The starting design was a 70-residue helical minibinder that lay against a bacterial anti-sigma factor antagonist, mainly through its third helix. All structures and binding effects described here were computed, not measured.

Target sequence: MRNSLKGVRMEVIEKKQDGICILTLSGRLDANSSEEFREKILQIIEDGAKKVILDCENLNYISSAGLRVVLEATKEIKRHEGKIMLCALQDYIKEVFEVAKFDAFLPIGGSVEGALKEF

Starting binder: PSEMEKKLEKIFEKNEEEVKEEIKKIIEEKAKNEEDKKRLEYLLFFLVGAYFDFGEDFPNIIEIMAKVLE

Predicted starting complex, target first:
Amino acid sequence: MRNSLKGVRMEVIEKKQDGICILTLSGRLDANSSEEFREKILQIIEDGAKKVILDCENLNYISSAGLRVVLEATKEIKRHEGKIMLCALQDYIKEVFEVAKFDAFLPIGGSVEGALKEF
Amino acid sequence: PSEMEKKLEKIFEKNEEEVKEEIKKIIEEKAKNEEDKKRLEYLLFFLVGAYFDFGEDFPNIIEIMAKVLE
Repeated sequence: MRNSLKGVRMEVIEKKQDGICILTLSGRLDANSSEEFREKILQIIEDGAKKVILDCENLNYISSAGLRVVLEATKEIKRHEGKIMLCALQDYIKEVFEVAKFDAFLPIGGSVEGALKEF
Repeated sequence: PSEMEKKLEKIFEKNEEEVKEEIKKIIEEKAKNEEDKKRLEYLLFFLVGAYFDFGEDFPNIIEIMAKVLE
């Protein structure tokens, strides 16, 4: 599918470290990219991942549709007794999460290194 | 409710695209500079999307937006 028809490309790079799945998100998590991301993260959870870090350092935009996918994944991994943590949110995105009180539903850390220690 | 909250309640009787257009007008009036305008646009348009996408899961969105704009 050509991403240029609907907007800016989003890329997800997966790696594992110390039994933790680290997903580096780059670009925009919006209505155009959220279904593809949903399929990927739900598959990772279904495959047995219980410790997931979303590295958001290069995530330049998230819409409410994108947040819905993250919340869905958080609920799903919790059903499997796992955890998702978001890290390195850019300040303007972090402000939205704080204003809307999303931190009540999502573990949010400052850095990947810090989050690795909390698992 | 504040005067801004009452204004927003009436605006949200419209569809999402029309709501965004009305919010953009308020941002033009309230923003202190171009940087503040960009910040407000992202924050408030996110909250408009959340209002229509999450519904009752976020019952205080209009109140939150009013506080941001005041």

Along helix 3, binder Tyr42, Leu43, Phe46 and Phe54 covered a largely hydrophobic surface that included target Leu67, Leu71, Tyr92, Val96 and Phe102. Binder Arg39 formed a salt bridge with target Glu95. Each round modified the parent, the best design up to that point.

Round 1 swapped Phe54 to Met and Asp57 to Glu. Phe54 had rested on target Leu67, Arg68 and Leu71, while Asp57, in the following loop, had no stable partner. Predicted affinity rose, and both swaps were kept. Met54 lay against target Ser64, Leu67 and Arg68, and Glu57 grazed target Phe105. Flexible methionine may have fitted better, though neither swap was tested alone.

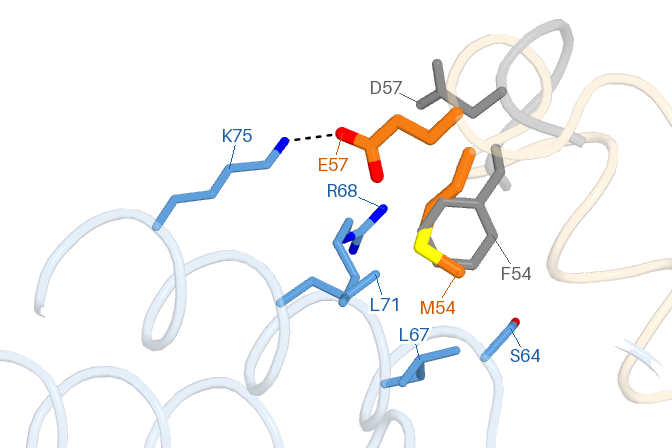
Phe54 to Met and Asp57 to Glu near target Leu67, Arg68 and Leu71, with old side chains gray, new ones orange and target residues blue. These views use one predicted model apiece and draw its polar contacts as dashes; some don't hold up in repeat predictions, and the text doesn't count them.

Round 2 changed only Phe46 to Leu, where the ring had contacted target Ile62, Ser63, Ser64, Leu67, Val96 and Phe102. The modelled interaction got stronger, making this the parent. Leu46 retained all but Leu67 and Phe102, and binder Asp53 gained a salt bridge to target Arg68. A compact hydrophobic residue probably let the helix settle more comfortably.

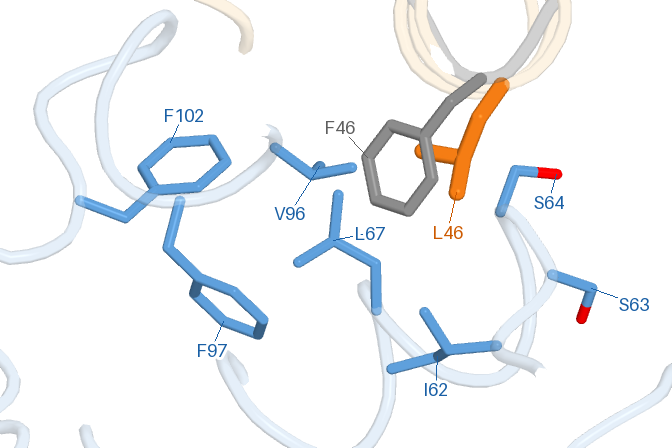
Phe46 to Leu among target Ile62, Ser64, Val96 and Phe102.

Round 3 paired Phe45 to Asp with Phe58 to Tyr. Phe45 had made no lasting contact, and loop residue Phe58 had touched target Phe102. The pair was predicted to diminish binding and was dropped. Asp45 hydrogen-bonded to target Ser64 and Tyr58 to the target Ala100 backbone, while binder Leu46 traded hydrophobic partners. The new bonds may not have repaid the cost of stripping water from polar groups.

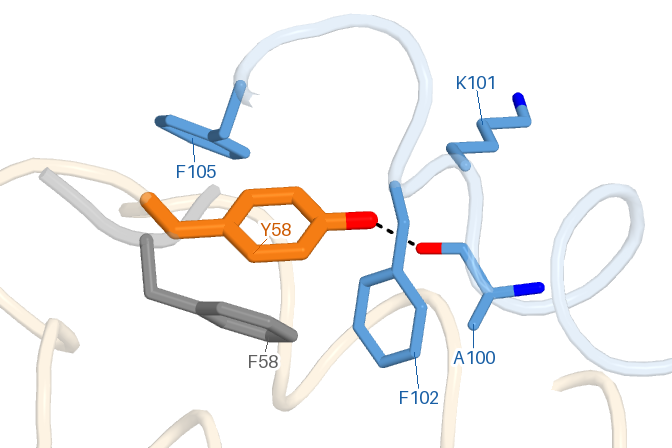
Phe58 to Tyr near target Ala100 and Phe102, with the old binder overlaid on the new pose.

Round 4 swapped Tyr42 to Asp and Pro59 to Val. Tyr42 had nestled against target Tyr61 and Tyr92 and hydrogen-bonded to the target Ile62 backbone; Pro59 had met target Phe102. Predicted affinity fell sharply, and the parent stood. The variant could not be placed reliably, so its contacts offered no explanation, although losing an aromatic anchor was a plausible cause.

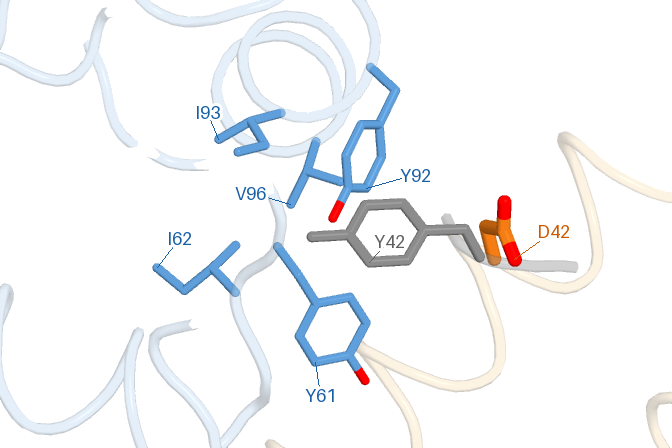
Tyr42 to Asp beside target Tyr61, Ile62 and Tyr92.

In round 5, Leu46 to Met accompanied Met54 to Leu. Leu46 had covered target Ile62 through Ser64 and Val96, and Met54 target Arg68 and Leu71. The combination was predicted to be strongly deleterious and was discarded. Met46 reached target Leu67 and Phe102, but Leu54 only brushed target Leu71, suggesting that position 54 needed more reach.

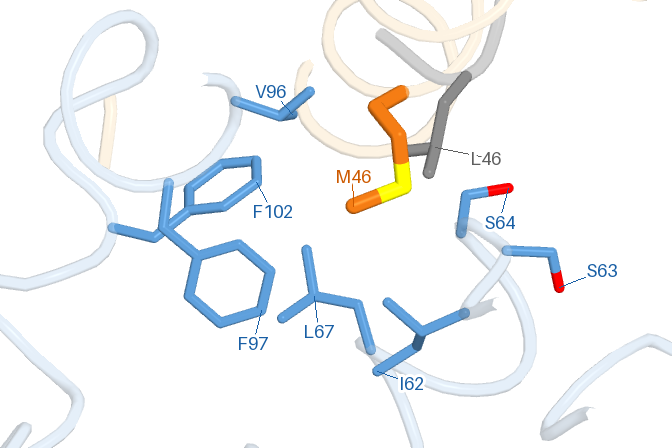
Leu46 to Met among target Ser64, Leu67, Val96 and Phe102.

Round 6 swapped Gly49 to Thr and Asp53 to Val, both in helix 3. Gly49 had skimmed target Ser64, and Asp53 had paired with target Arg68. Together they were predicted to boost binding, and both were carried forward. The binder shifted, bringing both side chains against target Arg68, while Val53 also met target Leu71 and hydrogen-bonded through its backbone to target Lys75. Binder Glu16 took over the salt bridge to Arg68, and binder Arg39 lost its own. Added nonpolar contact probably outweighed the losses.

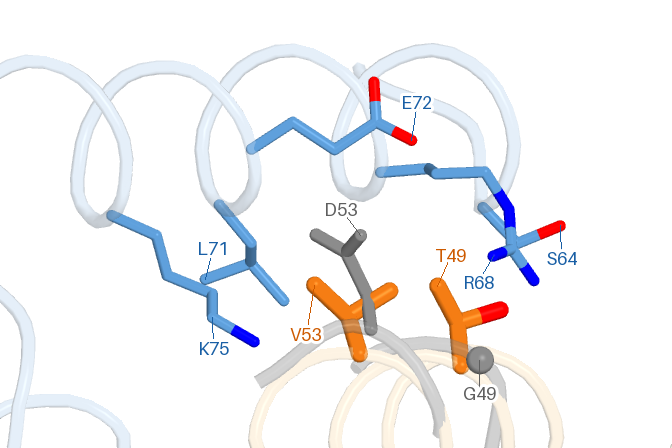
Gly49 to Thr and Asp53 to Val near target Arg68, Leu71 and Lys75, with the old binder overlaid on the new pose.

Round 7 introduced Tyr42 to Met and Met54 to Tyr. Tyr42 had engaged target Tyr61, Ile62, Tyr92 and Val96, and Met54 target Leu71, Lys75 and Phe105. The modelled interaction got much weaker, leaving the parent in place. Met42 lost target Tyr61 and the hydrogen bond to Ile62, while Tyr54 bonded to the target Leu71 backbone but left Phe105. Either loss could have been responsible.

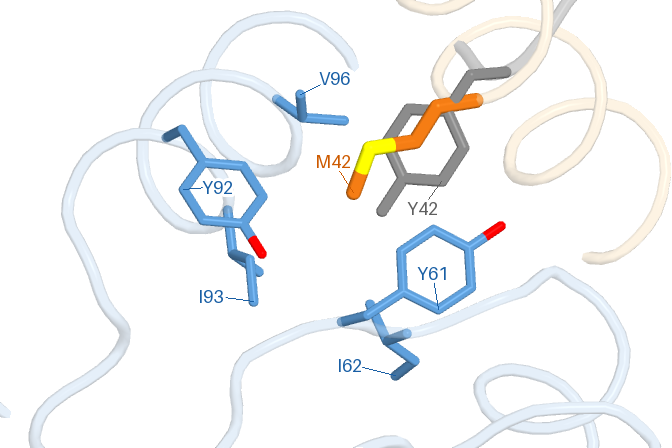
Tyr42 to Met beside target Tyr61, Ile62, Tyr92 and Val96.

Round 8 combined Thr49 to Gly with Phe58 to Tyr. Thr49 had leaned on target Arg68, and Phe58 on target Lys101, Phe102 and Phe105. Predicted affinity fell steeply, and neither swap was kept. Tyr58 preserved the ring's contacts and added hydrogen bonds to the target backbone, whereas Gly49 lost touch with the target. Glycine, which also tends to destabilize helices, seemed the likelier cause.

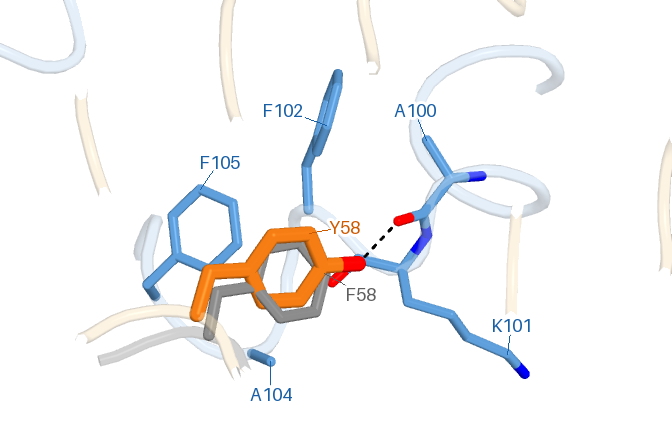
Phe58 to Tyr beside target Ala100, Lys101, Phe102 and Phe105.

Round 9 swapped Leu43 to Ala and, in helix 4, Ile64 to Trp. Leu43 had contacted target Val99, and Ile64 target Ala100 and Lys101. This was predicted to diminish binding greatly, so the parent remained. Ala43 scarcely reached target Val96 and Ala100, and Trp64 held only target Lys101. One side chain was perhaps too small and the other too bulky.

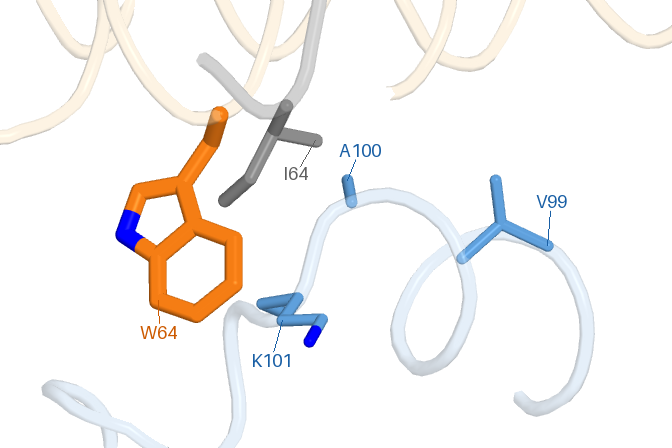
Ile64 to Trp near target Val99, Ala100 and Lys101.

Round 10 tried Thr49 to Asp, against target Arg68, with Phe58 to Leu, against target Lys101, Phe102 and Phe105. The modelled interaction became far weaker, and the variant was set aside. Asp49 formed a hydrogen bond to target Ser64 and a salt bridge to target Arg68, but binder Lys20 came near that arginine's like charge. Leu58 retained only target Phe105. The polar gains apparently could not offset these costs.

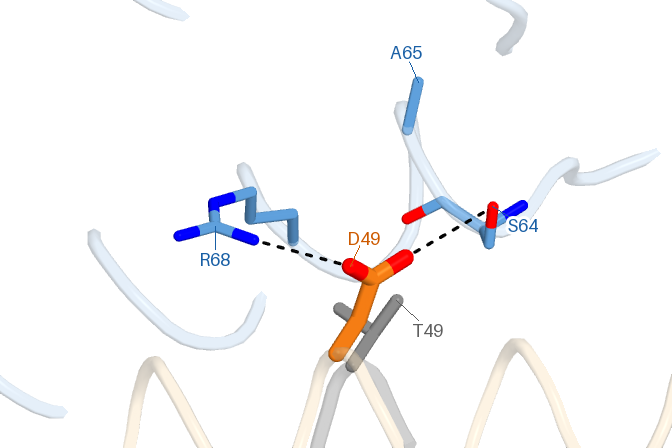
Thr49 to Asp near target Ser64 and Arg68.

Round 11 joined Leu47 to Met with Phe58 to Tyr. Leu47, in helix 3, had touched target Ala100, and Phe58 target Lys101, Phe102 and Phe105. The pair was predicted to be beneficial and entered the parent. Met47 extended to target Phe102, Tyr58 hydrogen-bonded to the target Ala100 backbone while keeping both phenylalanines, and binder Ala50 gained target Phe105. Fuller coverage of this aromatic patch probably helped, but Tyr58 had also appeared in rejected pairs and could not be credited alone.

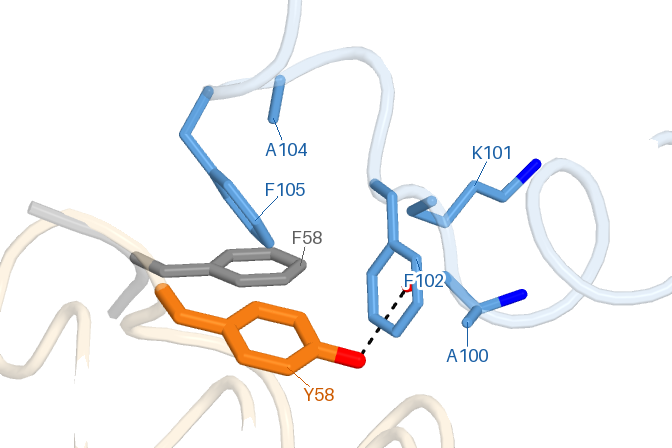
Phe58 to Tyr with target Ala100, Phe102 and Phe105.

Round 12 swapped Phe45 to Ser and Tyr58 to Met. Phe45 had grazed target Ser64, and Tyr58 had engaged target Ala100, Phe102 and Phe105. Predicted affinity was essentially unchanged, and the parent was retained. Ser45 stayed peripheral, while Met58 lay along target Lys101, Ala104 and Phe105, which may have compensated for the missing ring and hydrogen bond.

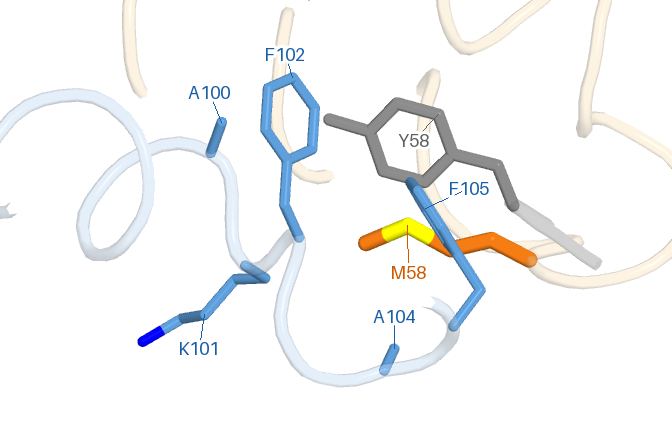
Tyr58 to Met near target Lys101, Ala104 and Phe105.

Round 13 changed Pro1 to Met, away from the interface, and Val53 to Ala, where valine had contacted target Arg68, Leu71 and Lys75. The swaps were predicted to be neutral and were not adopted. Ala53 gave up target Arg68 but kept Leu71 and the hydrogen bond to Lys75, so a small nonpolar residue seemed sufficient.

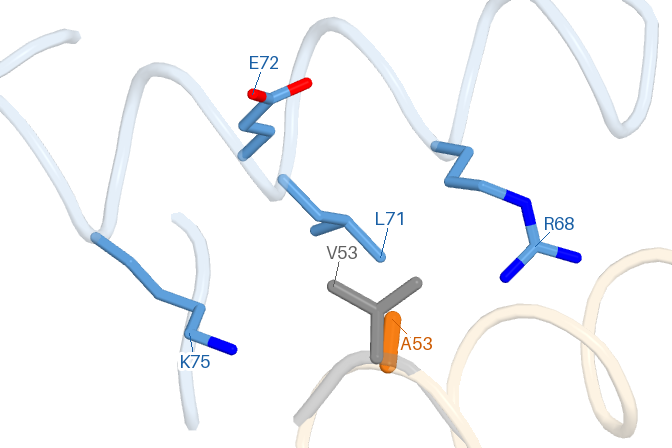
Val53 to Ala beside target Arg68, Leu71 and Lys75.

Round 14 made the single swap Phe45 to Tyr, at a ring that had only brushed target Ser64. The modelled interaction held steady, and the parent stayed. Tyr45 was equally marginal, consistent with a tolerant position at the rim.

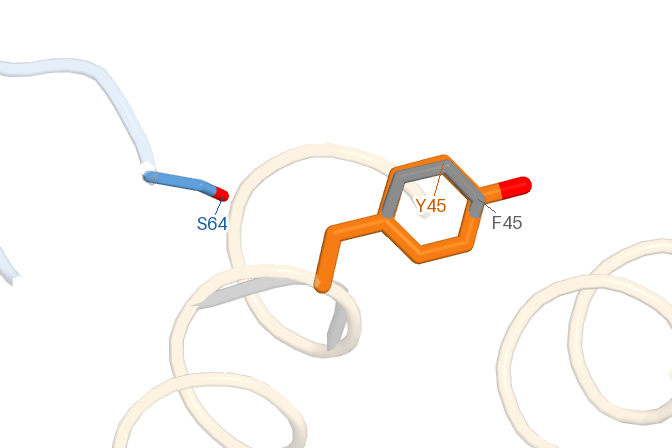
Phe45 to Tyr near target Ser64.

Round 15 swapped Thr49 to Asp and Tyr58 to Leu. Thr49 had met target Ser64 and Arg68, and Tyr58 target Ala100, Phe102 and Phe105. Predicted affinity fell markedly, and both were dropped. Asp49 again made its polar bonds, but Leu58 kept only target Phe105, and binder Glu57 lost a salt bridge to target Lys78. As in round 10, a partly buried charge, reduced loop contact or both may have been costly.

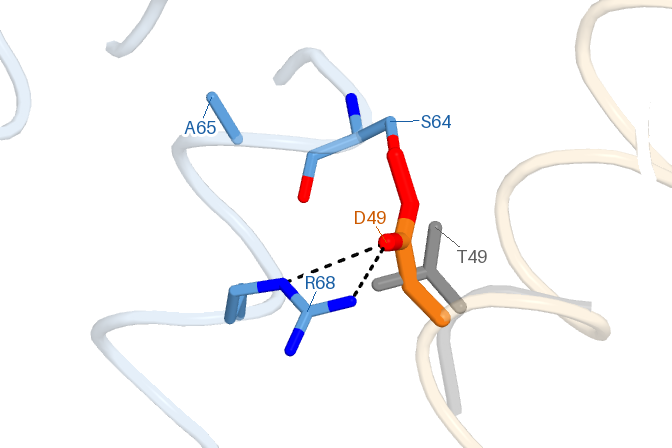
Thr49 to Asp with target Ser64, Ala65 and Arg68.

Round 16 paired Tyr42 to Pro with Tyr58 to His. Both tyrosines had rested on target aromatic rings and hydrogen-bonded to the target backbone, at Ile62 and Ala100 respectively. The pair was predicted to be highly deleterious and was rejected. Pro42 made no lasting contact, and His58 touched only target Phe105. Both ends of the interface probably loosened, and proline may also have distorted helix 3.

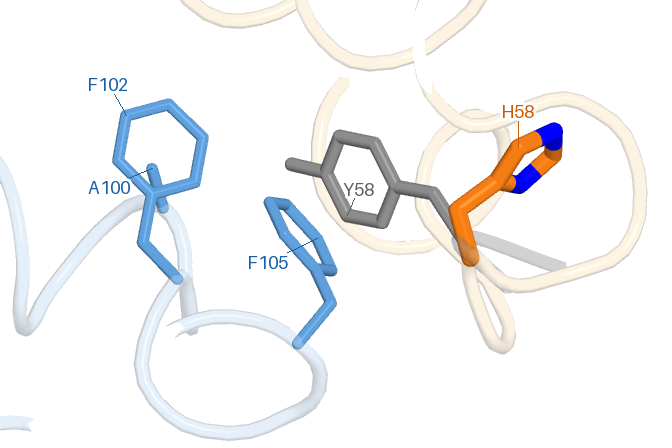
Tyr58 to His near target Ala100, Phe102 and Phe105.

The best design came from round 11, with predicted affinity far above the start and a confidently modelled interface. Its retained swaps gave Leu46, Met47, Thr49, Val53, Met54, Glu57 and Tyr58.

Final binder: PSEMEKKLEKIFEKNEEEVKEEIKKIIEEKAKNEEDKKRLEYLLFLMVTAYFVMGEEYPNIIEIMAKVLE

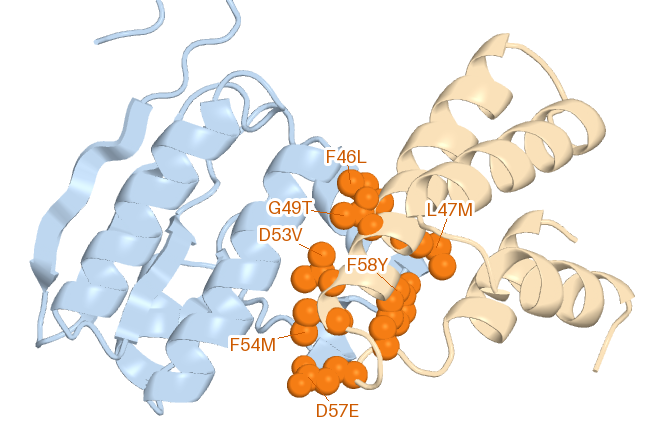
The final complex, with the target pale blue, the binder pale orange and side chains differing from the start as orange spheres.

Overall, the predictions favored a mostly nonpolar helical face with an anchor at each end. Binder position 42 suited tyrosine, against target Tyr61, Tyr92 and the Ile62 backbone, while position 58 suited tyrosine, phenylalanine or methionine near target Phe105. Between them, the preferred binder residues were leucine at 43 and 46, methionine at 47 and 54, threonine at 49 and a small nonpolar side chain at 53. Binder Ile64 added contact from helix 4, and Glu16 and Glu57 paired with target Arg68 and Lys78. Position 45 tolerated the uncharged residues tried.

The predictions disfavored designs that replaced binder Tyr42 or carried Ala43, Asp45, Met46, Gly49, Asp49, Leu54, Tyr54, Leu58, His58 or Trp64, although each of these swaps was assessed as part of a pair. Extra hydrogen bonds or salt bridges generally did not rescue predicted binding when close side-chain contact was lost.